Substitutions at the interface between a nanobody and a PIN domain protein

The target was a PIN domain-containing protein from Streptosporangiales, possibly a single domain of it, with the sequence: MARARSKLSAGTIVLDSEGLSRWCAADQRVTAIMREAQSNDFRVVVSAVTPIEAFDARVKSDRLRWHLPRLRVEPVTEEVSLRALELLRASGLHGHKYAIDAIVAATALHSVRPVIVLTSDEDDMRKLCGKAVRLVGV

Its site comprised one face of a helix and the adjoining strand and loop residues, and was engaged by a starting nanobody with the sequence: QVQLQESGGGLVEAGGSLRLSCLGSGLTNSLPKTGWFRQAPGKEREFVASIARLIGYTNYADSVKGRFTISRDNAKNTVYLQMSSLKPEDTAVYYCAGWRGRDADVWGQGTQVTVSS

Co-folded model of the target and the binder:
């Protein structure tokens, strides 16, 4: 019997800015979710825009500095941008307000499945991602 | 202090379906992973399925993939095992189990599932 001898992740957990911010602030719930994901070999991913959006001068930068090397920062390529545009059109959401959410959704939809998205806005993220991902509110 | 209580076992014809439930009580939602094992007469207890509490990641034994589905309702602190396309070989006592660490260490009392041909 062929047994997969894989170093591949079991899936992907994607954080939006609130998910990342709460993880950096050692929020108890988010910390537990991240430990569970990592113990199950989930790859931790953020869009390249997410640290920028999550930045708050009042937050201790040591925590962000500690976490960044331990996660994958996905570039916002033309492919990701065009997918985000498609998602905005399909959902009827305006790019002016929802561009970052759409980029996060596109990043999640391009990630290795199963995909979990940690988000503060489950309703809008659901409209963007559809049924393809599991949403976990923060 | 966490306790697990199974329900939903019974007699079913081959090819049929059955849904098992596992209700958790005690320190609410404290188990990071919950799942099912089964033990047929004269055999060792074997893993069936598991689900992670927070992220919902699932695992299945090869023998049940495609036929059984595990799910969780966190509001009810309940884990379900939907069993379909049942075979006589699925006849066993089914135990709900919980993990606090690496090994399953919280156990229910079991519910009998009997699949007749």
């Amino acid at each position: 019997m062929a047994r997969a001898r894989s170093k591949l992740s079991a899936g992907t957990i994607v954080l939006d800015s609130e998910g990342l911010s709460r993880w950096c602030a050692a929020d108890q719930r988010v910390t537990a979710i991240m430990r569970e994901a990592q113990s199950n070999d989930f790859r931790v991913v953020v869009s390249a825009v997410t640290p920028i959006e999550a930045f708050d001068a009042r937050v201790k930068s040591d925590r962000l500095r500690w976490h960044l090397p331990r996660l994958r920062v996905e570039p916002v390529t033309e492919e990701v941008s065009l997918r985000a545009l498609e998602l905005l059109r399909a959902s009827g959401l305006h790019g002016h307000k929802y561009a970052i959410d759409a980029i996060v959704a596109a990043t999640a939809l391009h990630s290795v499945r199963p995909v979990i998205v940690l988000t503060s806005d489950e309703d809008d993220m659901r409209k963007l991602c559809g049924k393809a991902v599991r949403l976990v509110g923060v | 202090q966490v306790q697990l209580q199974e329900s939903g076992g019974g007699l079913v014809e081959a090819g049929g379906s059955l849904r098992l439930s596992c209700l958790g009580s005690g320190l609410t939602n404290s188990l990071p992973k919950t799942g099912w094992f089964r033990q047929a007469p004269g055999k060792e207890r074997e893993f069936v399925a598991s689900i992670a509490r927070l992220i919902g990641y699932t695992n299945y034994a090869d023998s049940v993939k495609g036929r059984f589905t595990i799910s969780r309702d966190n509001a009810k602190n309940t884990v379900y095992l939907q069993m379909s396309s049942l075979k006589p070989e699925d006849t066993a006592v089914y135990y709900c189990a919980g993990w606090r660490g690496r090994d399953a260490d919280v156990w229910g009392q079991g519910t009998q599932v009997t699949v007749s041909s």

The starting interface was formed by the binder's second complementarity-determining region (CDR2). Binder A52, L54 and I55 gathered around target E36 on the helix, I55 also reached target A37, F42 and I116, and binder Y57 lay against target N40, F42 and P114. All structures and effects on binding were computed predictions, and none was measured. Each mutant was compared with the reference, the best design up to that point. Residues were numbered sequentially along each chain, without an antibody numbering scheme.

The first mutant combined A52E and I55M, and was predicted to bind far less strongly than the reference. Binder A52 had rested against target E36, so a glutamate there may have brought two negative charges together in a confined space. However, the mutant could not be placed reliably on the target, and this comparison did not separate the two substitutions.

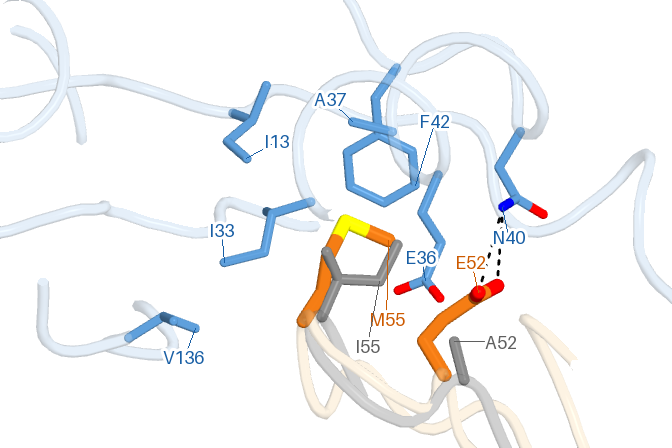
A52E and I55M near target I33, E36, A37 and F42, with old side chains in gray, new ones in orange and target residues in blue. Throughout, dashed lines are the polar contacts of just the one model drawn; the description keeps to bonds found in a majority of the models.

Under L54M, predicted binding was essentially unaffected, and leucine was retained. Both side chains lay against target A32, I33 and E36, and the hydrogen bond from the binder backbone to E36 persisted. This patch of the helix apparently accepted either of two similarly sized nonpolar residues.

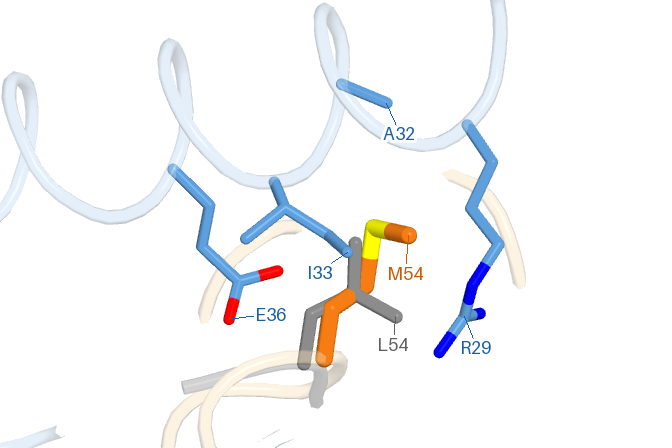
L54M beside target R29, A32, I33 and E36.

For the I55D mutant, binding was expected to be far weaker than that of the reference. Isoleucine had occupied a largely hydrophobic patch formed by target A37, F42 and I116, next to E36. Aspartate gave no dependable binding geometry, plausibly because its carboxylate would have had to shed water while sitting close to another acidic group.

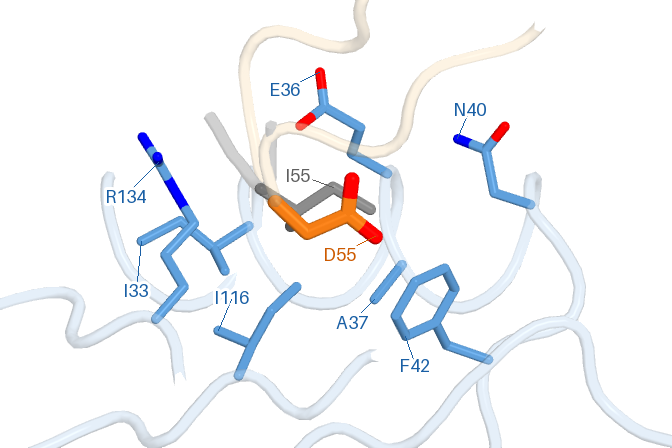
I55D laid onto the earlier design's pose, among target E36, A37, F42 and I116.

The mutant carrying R53L and L54F was modelled as binding far less strongly than the reference. Binder R53 had only grazed target E36, whereas L54 had fitted against target A32, I33 and E36. A rigid aromatic ring may have been too bulky there, or the loss of positive charge may have mattered, but no reliable complex emerged to distinguish these explanations.

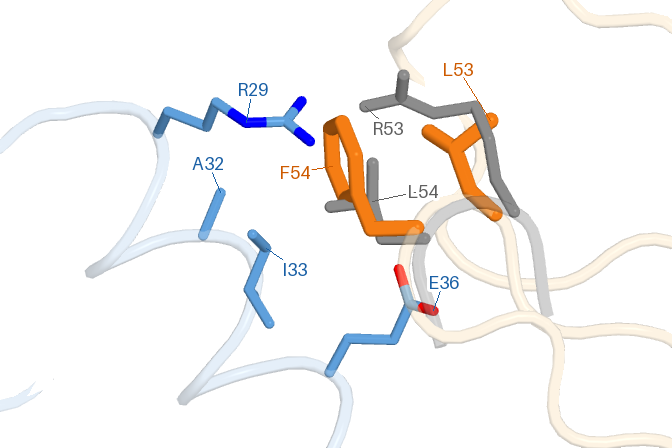
R53L and L54F with target R29, A32, I33 and E36.

Under I55E, computed binding was far worse, and the position of the nanobody on the target became uncertain. Glutamate is one methylene longer than aspartate, but the added reach did not make it a substitute for isoleucine. Together, the two acidic mutants suggested that the patch around target F42 and I116 disfavored negative charge.

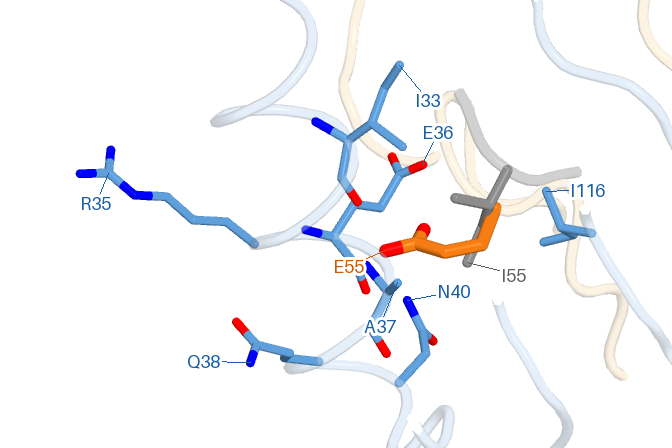
I55E superposed on the earlier design's pose, near target E36, A37, N40 and I116.

For K33N, binding was expected to be stronger, and this mutant became the reference. The lysine, in CDR1, had made no persistent contact, whereas asparagine formed a hydrogen bond to target N40. Neighboring binder P32 also came to rest against target E36. The short amide, able both to donate and to accept hydrogen bonds, appeared well matched to the target's own amide.

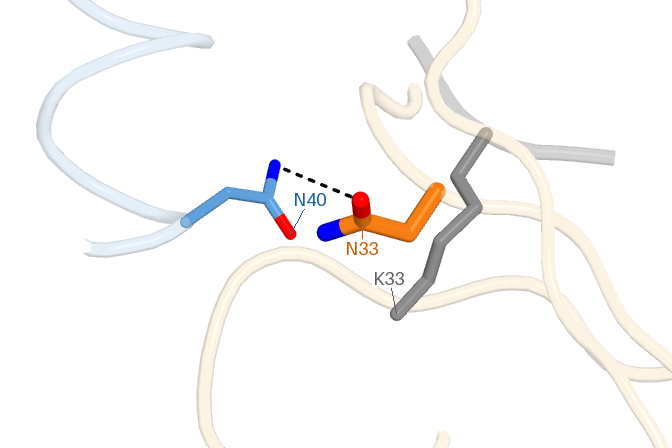
K33N beside target N40.

The I55M mutant, built on K33N, was predicted to bind more strongly than the reference and replaced it. Methionine kept the contacts that isoleucine made in this background, namely packing with target E36, A37, F42 and I116 and backbone hydrogen bonds to E36 and R134. Elsewhere, binder framework residues F37 and R45 met target A2, F37 also met target R3, and binder A52 lost contact with E36. The flexible, unbranched side chain may have let the nanobody settle differently. This result also pointed to A52E as the likely liability in the first mutant, although the backgrounds differed.

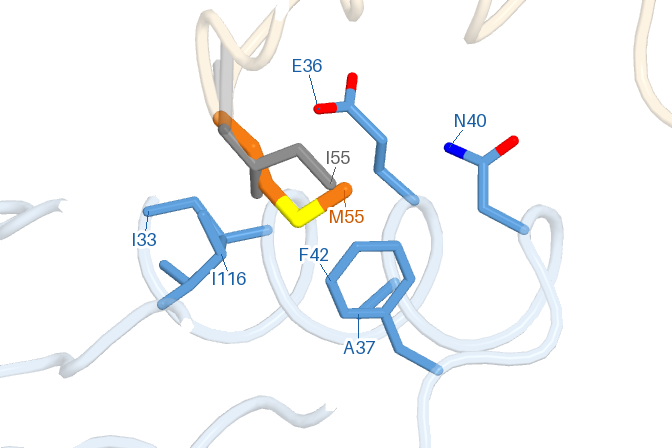
I55M among target E36, A37, F42 and I116.

Under R102K, in CDR3, modelled binding was about the same, and arginine was kept. Either residue formed a hydrogen bond with target A4 that involved only main-chain atoms, which probably explained why exchanging one basic side chain for another mattered so little.

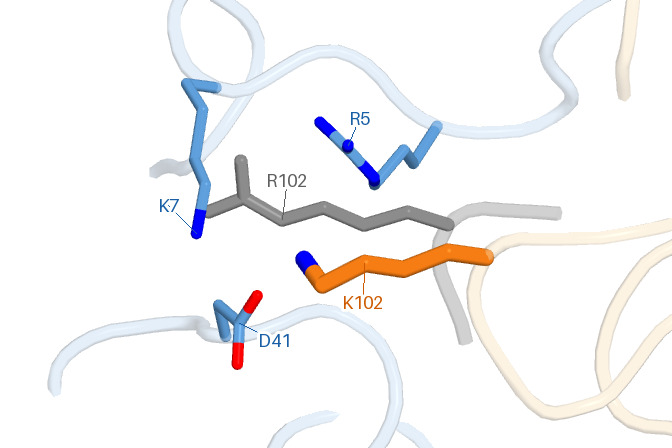
R102K near target R5, K7 and D41.

For R53L alone, binding was expected to be weaker than that of the reference. The hydrogen bond from this residue's backbone to target E36 survived, so the contacts did not explain the decline. A longer-range attraction between arginine and the acidic E36 may have been lost.

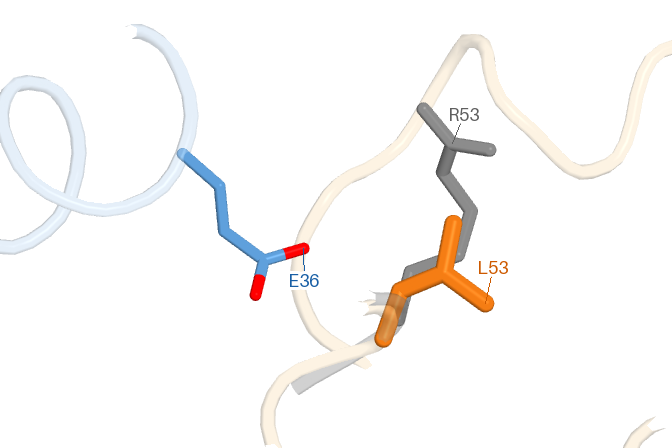
R53L beside target E36.

The G56S mutant was computed to bind less strongly than the reference. The CDR2 glycine had only brushed target R134, while serine lightly touched both R134 and E36, and binder A52 regained its contact with E36. These changes offered no clear cause. Glycine permits backbone angles that are unfavorable for other residues, and the loop may have relied on that freedom.

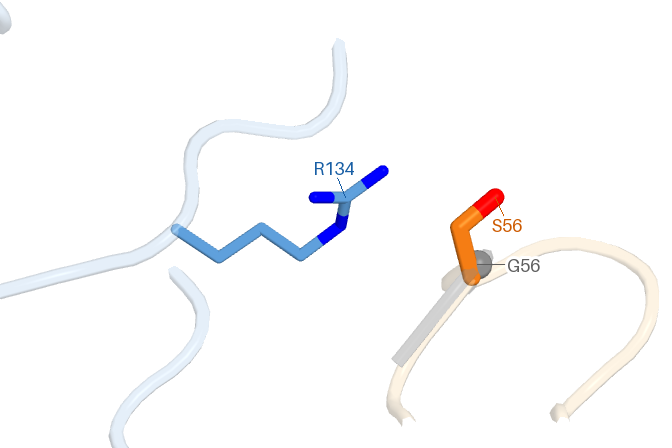
G56S beside target R134.

Under the paired CDR3 substitutions W99Y and G101W, predicted binding was worse. Binder W99 had lain against target A4, but tyrosine found no lasting partner. The new W101 reached target S39, where glycine had made no stable contact. Binder F37 also parted from target A2, while binder A52 met target E36. Losses at the target's N-terminus may have outweighed the gains on the helix, but neither substitution could be blamed individually.

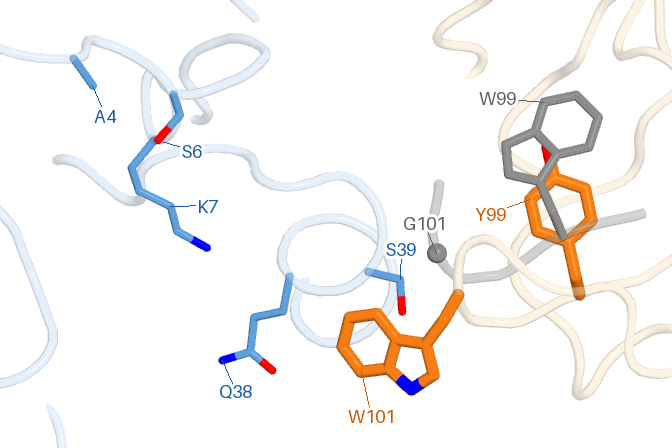
W99Y and G101W with target A4, K7, Q38 and S39.

For N33I, binding was expected to be far weaker than that of the reference. Isoleucine still touched target N40 but could not reproduce the hydrogen bond made by asparagine, and the contacts of binder F37 and R45 with the target's N-terminus disappeared. Since lysine had also fared worse than asparagine, this position seemed to call for a short polar partner for N40.

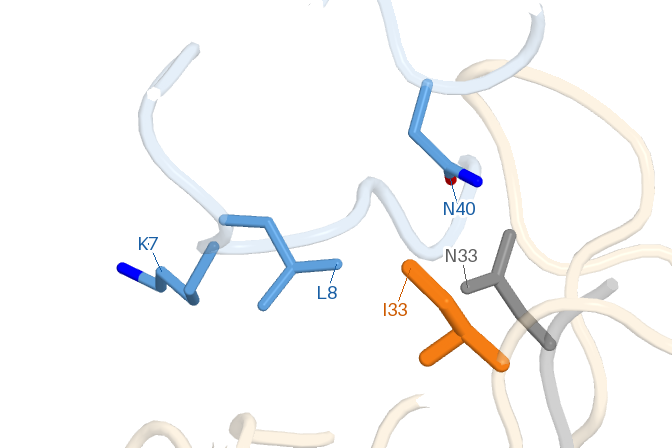
N33I near target K7, L8 and N40.

The mutant combining P32V and G101W was predicted to bind more strongly and became the reference. In CDR1, valine kept proline's contact with target E36 and added S39. In CDR3, tryptophan spread across target R35, Q38 and S39, supplying a broad surface that glycine lacked. The backbone of binder R100 hydrogen-bonded to target R35, binder R102 exchanged its bond to target A4 for one to the backbone of Q38, and binder A52 returned to E36. Binder F37 and R45 lost target R3 and A2, respectively. Fuller coverage of the helix probably accounted for the gain, although neither substitution was tested alone.

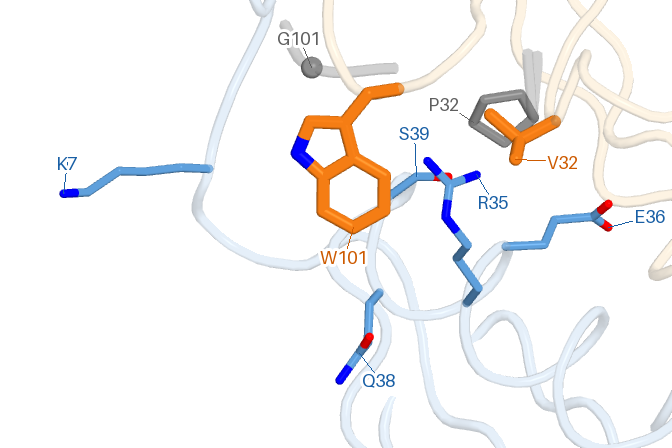
P32V and G101W against target R35, E36, Q38 and S39.

Under W99Y, now made singly, computed binding was far worse, and no trustworthy arrangement of the complex was obtained. Binder W99 had no persistent target contact in the reference, so direct contacts did not explain the loss. Its large indole ring may instead have supported the shape of CDR3, which would also fit the decline seen when W99Y accompanied G101W.

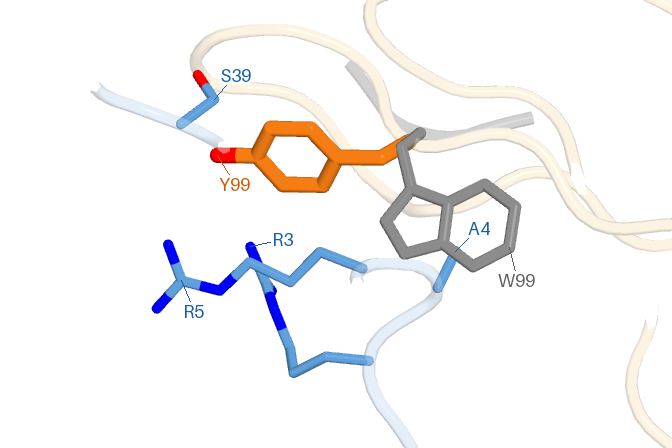
W99Y near target R3, A4, R5 and S39.

For Y57L, binding was expected to be on par with that of the reference, and tyrosine was retained. Leucine preserved the contacts with target F42 and P114 and added I116 and R134. Binder F37, M55 and N59 also gained contacts with target A4, N40 and L8, respectively. The aromatic ring thus appeared dispensable, and the additional contacts brought no evident benefit.

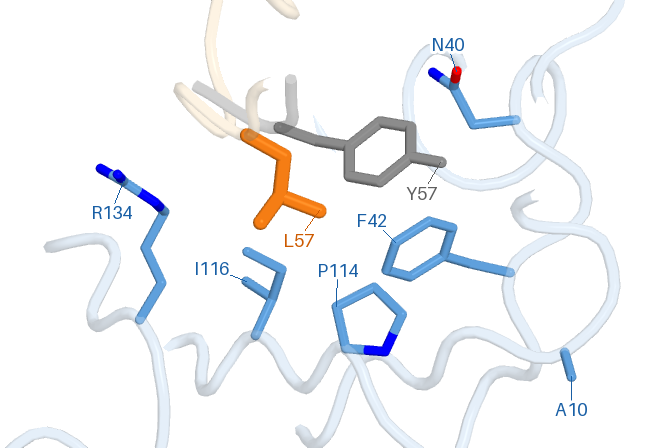
Y57L among target F42, P114, I116 and R134.

The best design overall carried P32V, K33N, I55M and G101W. It had a confidently modelled interface, was predicted to bind far better than the starting nanobody, and had the sequence: QVQLQESGGGLVEAGGSLRLSCLGSGLTNSLVNTGWFRQAPGKEREFVASIARLMGYTNYADSVKGRFTISRDNAKNTVYLQMSSLKPEDTAVYYCAGWRWRDADVWGQGTQVTVSS

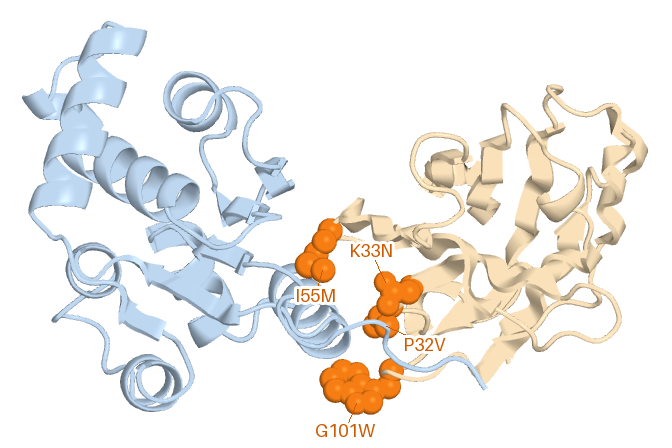
The whole final complex, with the target in pale blue, the binder in pale orange and the side chains changed by P32V, K33N, I55M and G101W as orange spheres.

Taken together, the predictions favored a binder whose CDR2 backbone hydrogen-bonded to target E36 through positions 53 to 55, with nonpolar side chains covering the adjacent surface. Leucine or methionine suited binder position 54, methionine was preferred at 55 against target F42 and I116, and tyrosine or leucine served at 57. Beyond this core, they favored asparagine at 33 as a partner for target N40, and valine at 32 together with tryptophan at 101 along the helix. In that arrangement, binder R102 also formed a salt bridge with target D41.

The predictions disfavored acidic residues at binder position 55 and probably 52, isoleucine at 33, and the pairing of R53L with L54F. They also favored keeping binder R53, G56 and W99, whose side chains made little direct contact with the target but whose replacement weakened predicted binding in every mutant tried.